Side-chain edits in a minibinder against the regulatory protein MerR

The target was the regulatory protein MerR from Liquorilactobacillus.

Target sequence: MKKLTHNLLTDPEFVSRIKEIMRQDNFLLGIGDIARATGVSQRKLRYWEQRGYIKAAKCADNHQHRKYSYYTMARISLIKSYLDSGFTLKAAVEKTQAHDQAAAAIHKMFKERISGVRRLADGYEFDLGPLKEQPNTHVVAVIKQAEPTSLLLKKDRH

Starting binder sequence: SSSGSYLFPMVSFTIIMFPLGMPGMEDDGFNLIDEVLEEIIGTEEFFVFANVMRSFFKAQGDKKALKRFEKLYEKYKKKLKEMKEQ

Nothing was measured; every structure and outcome described here was a computational prediction.

1. In models of the complex, the p.Met17Phe + p.Phe56Lys variant bound less favorably than the starting design. The edits placed an aromatic ring in binder helix 1 and replaced one with a positive charge in helix 3. Neither design could be placed reliably on the target, so contacts offered no explanation.

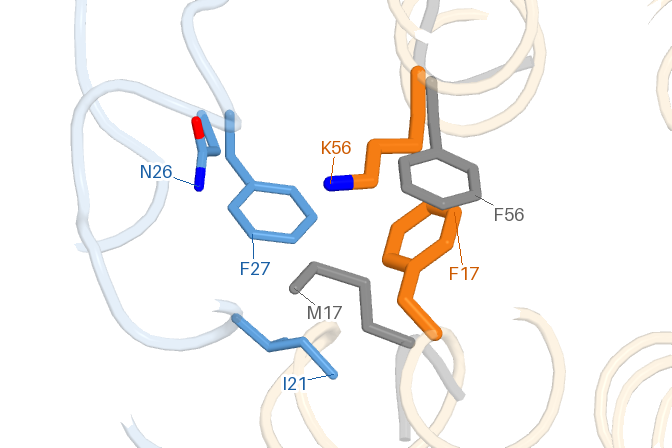
Close-up of p.Met17Phe + p.Phe56Lys with target Ile21, Asn26 and Phe27, the old binder overlaid on the new pose; old side chains are gray, new ones orange and target residues blue. Throughout, dashed lines are the polar contacts of just the one model drawn; the discussion ignores those that don't recur across predictions.

2. Variant p.Asp28Glu + p.Ser55Ala had lower predicted affinity than the current lead, still the starting design. It lengthened an acidic side chain in binder helix 2 and removed a hydroxyl from helix 3. The binding mode remained uncertain, and the two effects could not be separated.

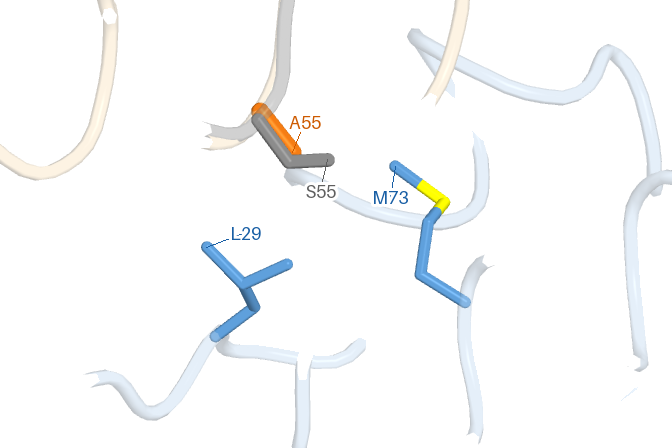
The p.Ser55Ala edit with target Leu29 and Met73, the old binder overlaid on the new pose.

3. The p.Asn31Lys + p.Phe56Thr variant, set against the current lead, was a weaker predicted binder. Binder helix 2 gained a positive charge, and helix 3 exchanged a ring for a small polar group. Both replacements of binder Phe56 had now fared poorly, hinting that the ring was useful, but each came with a second edit and without a dependable pose.

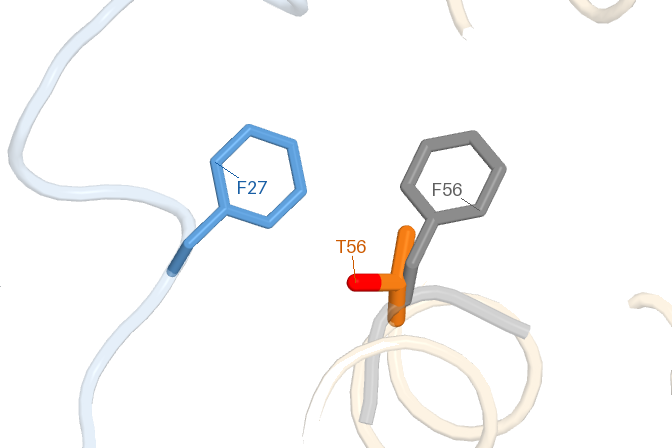
The p.Phe56Thr edit with target Phe27, the old binder overlaid on the new pose.

4. With p.Ser55Trp, the computed affinity for the target fell. A small hydrogen-bonding residue in binder helix 3 became the bulkiest aromatic one. This single edit suggested that serine suited the position better, although the uncertain placement could not show why.

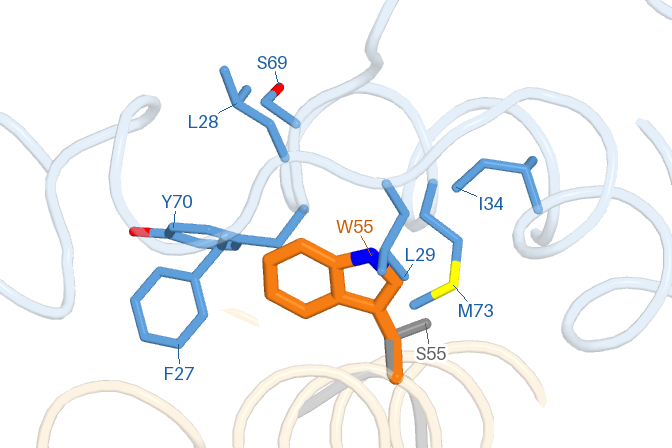
The p.Ser55Trp edit with target Leu29, Ile34, Tyr70 and Met73, the old binder overlaid on the new pose.

5. Predicted affinity for p.Gly21Glu + p.Gln60Lys was greatly improved, and the complex became well defined for the first time. In binder helix 1, where glycine had offered no side chain, Glu21 formed a salt bridge and a backbone hydrogen bond with target Arg17 and rested against target Ile21. In helix 3, binder Lys60 lay against target Tyr70. Charge pairing, added packing and the higher helix propensity of glutamate may all have helped, but neither edit was tested alone. This variant became the current lead.

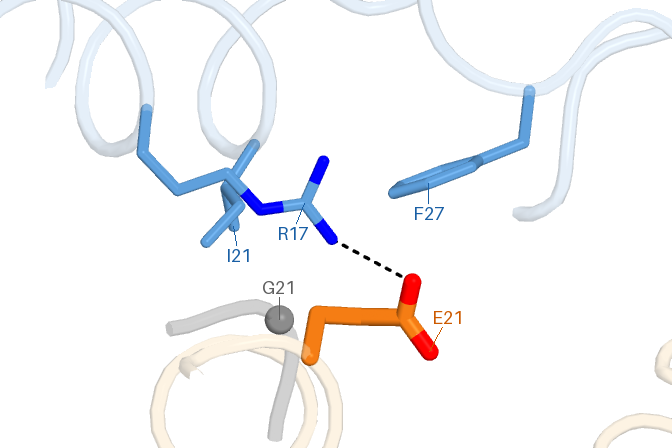
The p.Gly21Glu edit with target Arg17, Ile21 and Phe27.

6. In the modelled complex, the p.Glu21Lys variant bound less favorably than the current lead. Binder Lys21 still met target Ile21 and also reached target Phe27, but both bonds to target Arg17 disappeared. Binder Met22 lost that arginine too, while binder Phe18 gained target Ile114. An acid apparently suited this neighborhood better than a second positive charge.

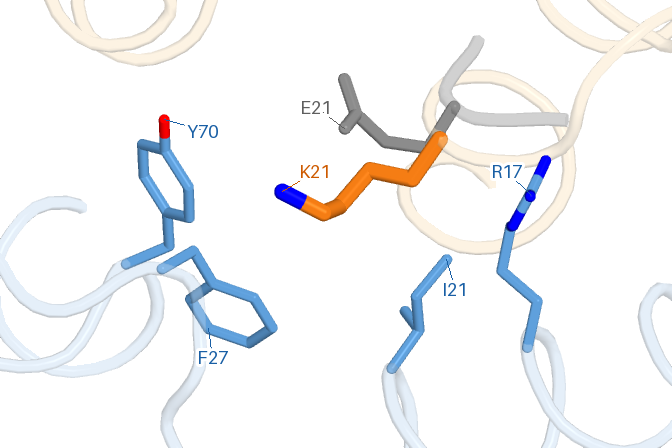
The p.Glu21Lys edit with target Arg17, Ile21, Phe27 and Tyr70.

7. Variant p.Phe13Ile + p.Met22Val had far lower predicted affinity than the current lead. Binder Phe13, in helix 1, had nestled against target Tyr70, Tyr71 and Ala74, while binder Met22, in the following loop, had covered target Phe14 and Arg17. The variant had no reliable pose. Its shorter, β-branched side chains probably lacked the reach for one or both patches.

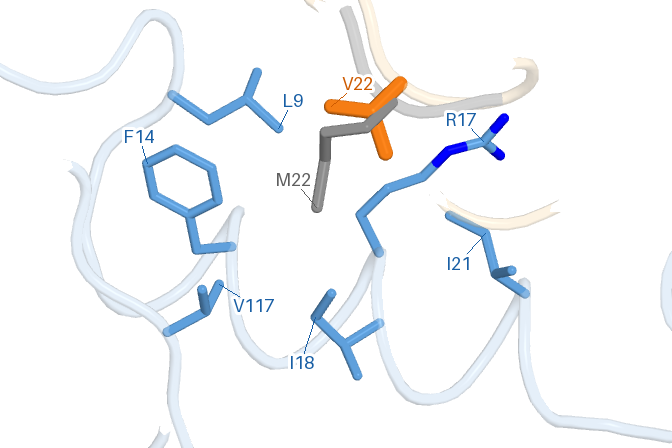
The p.Met22Val edit with target Phe14, Arg17, Ile18 and Ile21, the variant overlaid on the earlier pose.

8. The p.Met10Arg + p.Phe18Ile variant, set against the current lead, was predicted to be a much weaker binder. In helix 1, binder Met10 had contacted target Ala74, Leu78 and His99, and binder Phe18 had contacted target Ile18, Ile21, Met22 and Phe126. The variant could not be positioned with confidence. Either a charge in a largely nonpolar site or the loss of a ring might have been responsible; this variant alone could not distinguish them.

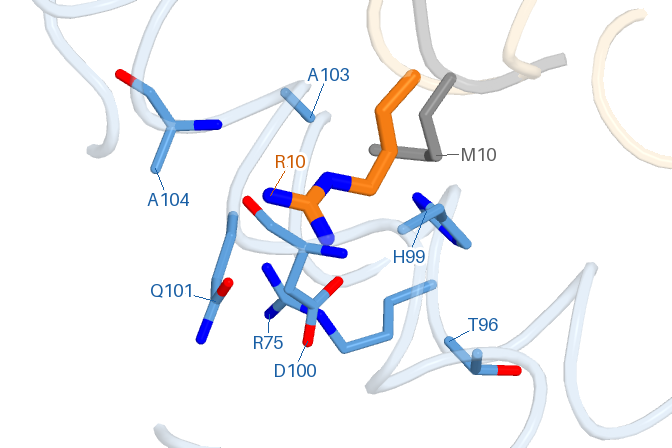
The p.Met10Arg edit with target Arg75, His99, Asp100 and Ala103, the variant overlaid on the earlier pose.

9. With p.Ile15Leu + p.Lys58Gln, the expected affinity fell. Binder Leu15, in helix 1, met target Phe110 as isoleucine had. In helix 3, binder Gln58 kept the contact with target Ala37 but lacked the backbone hydrogen bond with target Arg36. That loss, the missing charge or the altered branching at binder position 15 could have mattered; the contacts did not settle which.

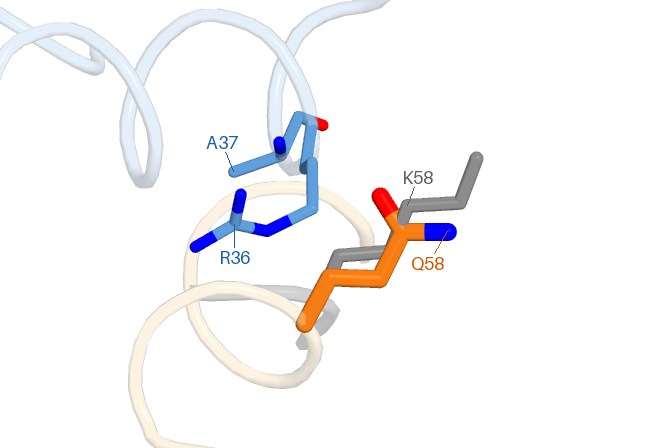
The p.Lys58Gln edit with target Arg36 and Ala37.

10. Computed affinity for p.Phe18Ile alone was improved. Binder Ile18 retained target Ile18 and Met22, gave up target Ile21 and Phe126, and gained target Phe110; elsewhere, binder Pro9 lost target Leu78. The benefit therefore seemed to lie in the fit of a compact aliphatic group rather than in broader contact. Because variant 8 differed from this one only by p.Met10Arg, the arginine was the likely source of its large loss. The p.Phe18Ile edit joined the current lead.

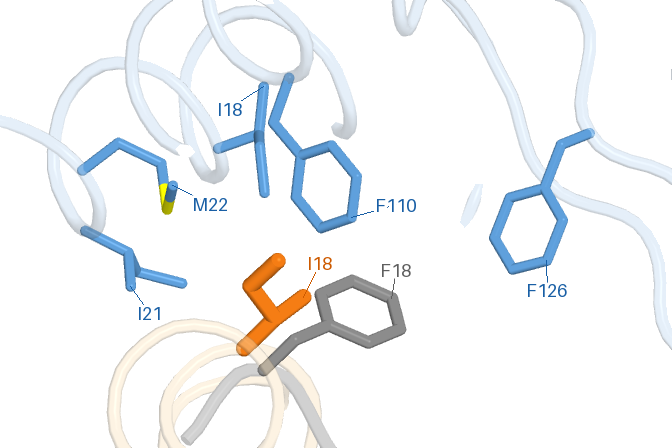
The p.Phe18Ile edit with target Ile18, Ile21, Met22, Phe110 and Phe126.

11. In models of the complex, the p.Ile18Val + p.Ala59Gly variant bound far less favorably than the current lead. Each edit removed one carbon, from binder Ile18 beside target Ile18, Met22 and Phe110, and from binder Ala59 beside target Tyr70. No trustworthy binding mode remained. Valine may have underfilled its site, or glycine may have loosened binder helix 3.

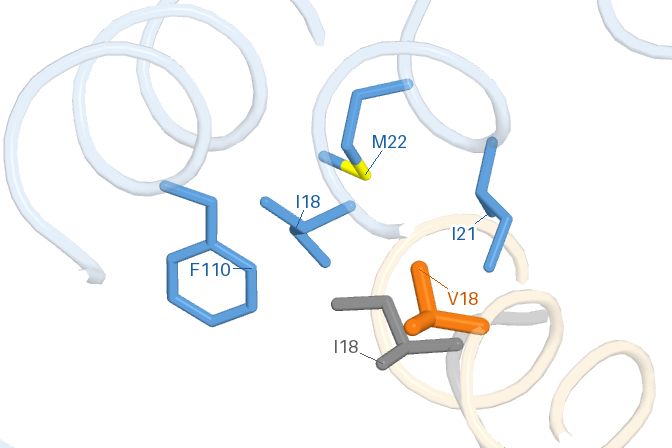
The p.Ile18Val edit with target Ile18, Ile21, Met22 and Phe110, the variant overlaid on the earlier pose.

12. Variant p.Pro9Thr + p.Phe13Tyr had much lower computed affinity than the current lead. Binder Pro9, at the start of helix 1, had touched target His99, and binder Phe13 had occupied the patch at target Tyr70, Tyr71 and Ala74. Both edits introduced hydroxyls, which are costly to bury without a partner. That explanation remained tentative, since the new pose was unreliable.

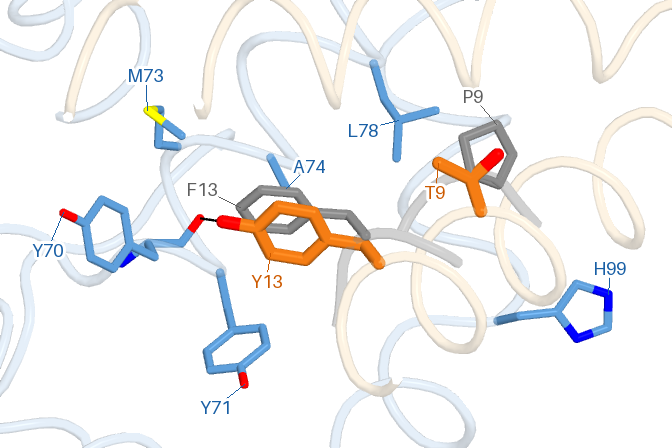
The p.Pro9Thr + p.Phe13Tyr edits with target Tyr70, Tyr71, Ala74, Leu78 and His99.

13. The p.Met10Leu + p.Pro23Ala variant, set against the current lead, was a far weaker predicted binder, with no well-defined placement. Binder Met10 had extended among target Tyr71, Ala74, Leu78, His99 and Ala103, whereas binder Pro23 had only grazed target Arg17 from a loop. Together with the arginine result, this suggested a site suited to a chain both nonpolar and unbranched, although losing the rigidity of proline could also have contributed.

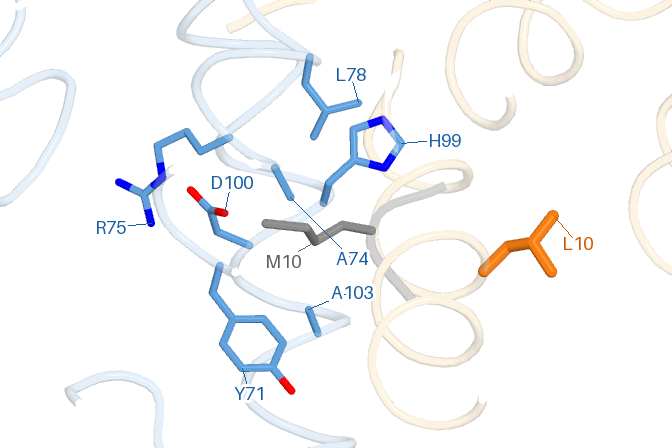
The p.Met10Leu edit with target Tyr71, Ala74, Leu78, His99 and Ala103, the variant overlaid on the earlier pose.

14. With p.Asn51Gln + p.Lys58Gln, the modelled affinity fell sharply. Binder Asn51, in helix 3, had made a hydrogen bond to target Ser81 and a backbone hydrogen bond with target Ser77. The longer glutamine made neither and merely brushed target Thr38 and Ser77. Binder Gln58 kept target Ala37, and binder Met17 gained target Phe27. The lost bonds were the most plausible cause, although p.Lys58Gln had also accompanied the decline in variant 9.

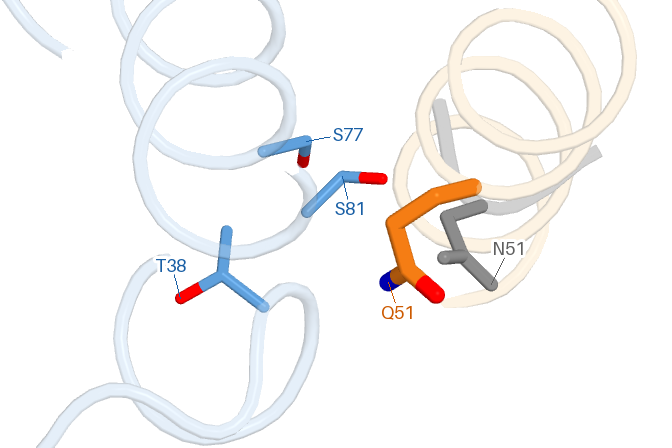
The p.Asn51Gln edit with target Thr38, Ser77 and Ser81.

15. Predicted affinity for p.Met17Lys + p.Val48Pro was improved. Binder Lys17, in helix 1, lay along target Tyr70 and Tyr71 as methionine had, but replaced packing against target Ile21 with a hydrogen bond to its backbone. A long hydrocarbon stem with a polar tip plausibly served both purposes. Early in helix 3, binder Pro48 kept target Ser81 and Tyr82 but released target Leu78, which binder Pro9 regained; binder Met22 also reached target Ile18. The contributions were not separated, and both edits entered the current lead.

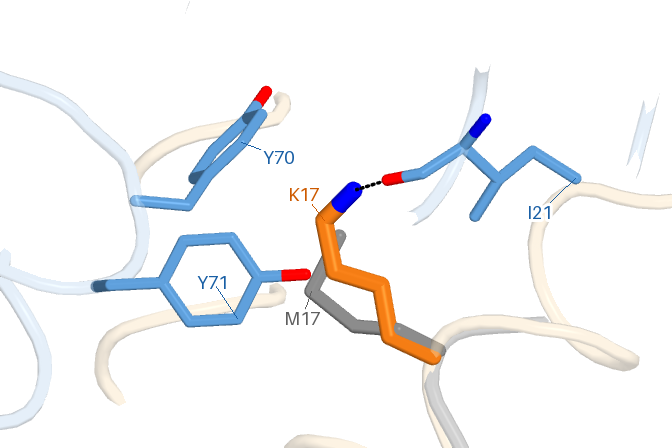
The p.Met17Lys edit with target Ile21, Tyr70 and Tyr71.

16. In the modelled complex, the p.Phe13Leu + p.Lys17Ile variant bound less favorably than the current lead. Binder Leu13 only skimmed target Tyr70 and Ala74, binder Ile17 touched target Ile21 and Tyr70 without the hydrogen bond, and both lost target Tyr71. Binder Met10 gained that tyrosine but left target Arg75 and Ala103, and binder Ser55 lost target Thr38. A new salt bridge from binder Asp28 to target Arg119 apparently did not compensate.

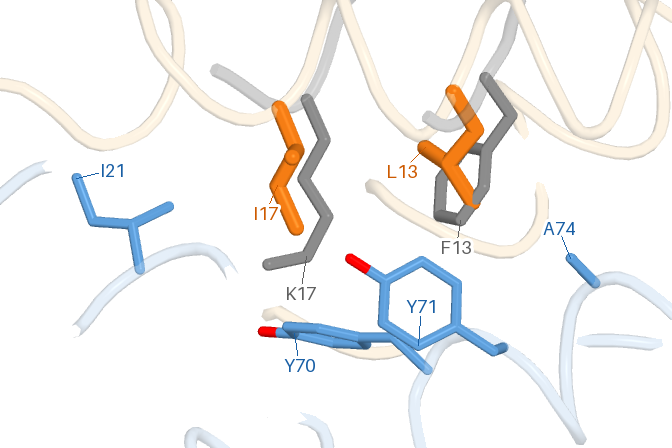
The p.Phe13Leu + p.Lys17Ile edits with target Ile21, Tyr70, Tyr71 and Ala74.

The best design overall was variant 15, which carried p.Met17Lys + p.Phe18Ile + p.Gly21Glu + p.Val48Pro + p.Gln60Lys. It had a confidently modelled interface and was predicted to bind far better than the starting design.

Final binder sequence: SSSGSYLFPMVSFTIIKIPLEMPGMEDDGFNLIDEVLEEIIGTEEFFPFANVMRSFFKAKGDKKALKRFEKLYEKYKKKLKEMKEQ

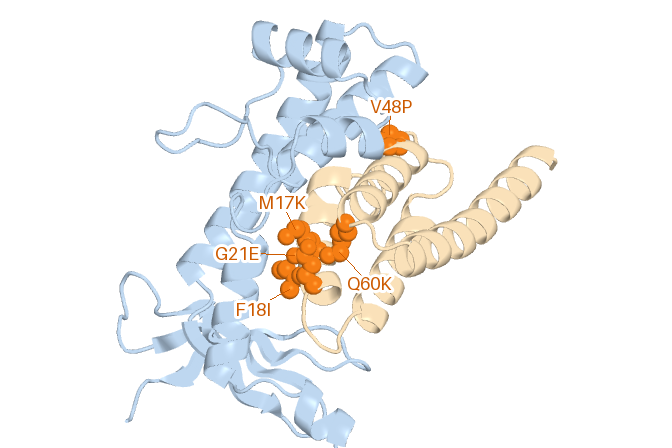
The whole final complex, with the target pale blue, the binder pale orange and side chains that differ from the start as orange spheres.

The predictions favored a largely hydrophobic face on binder helix 1: flexible Met10 between target Leu78 and His99, aromatic Phe13 against target Tyr70 and Tyr71, and medium-sized Ile18 beside target Met22 and Phe110. Binder Met22 extended this face to target Phe14. Long charged side chains suited the neighboring positions, with binder Lys17 bonding to the backbone of target Ile21 and glutamate preferred to lysine at binder position 21, although its salt bridge was absent from the final model.

On binder helix 3, the favored design used short polar residues, Asn51 and Ser55, to hydrogen-bond with target Ser81 and Ser77. Binder Pro48 rested on target Tyr82, and binder Phe56, Ala59 and Lys60 gathered around target Tyr70. The predictions argued most directly against arginine at binder position 10, lysine at 21 and, without a reliable pose, tryptophan at 55. Less certainly, because the edits were paired, they also discouraged replacing binder Phe13, Phe56 or Lys58, introducing leucine at position 10, shrinking positions 18 or 22 to valine, and lengthening binder Asn51.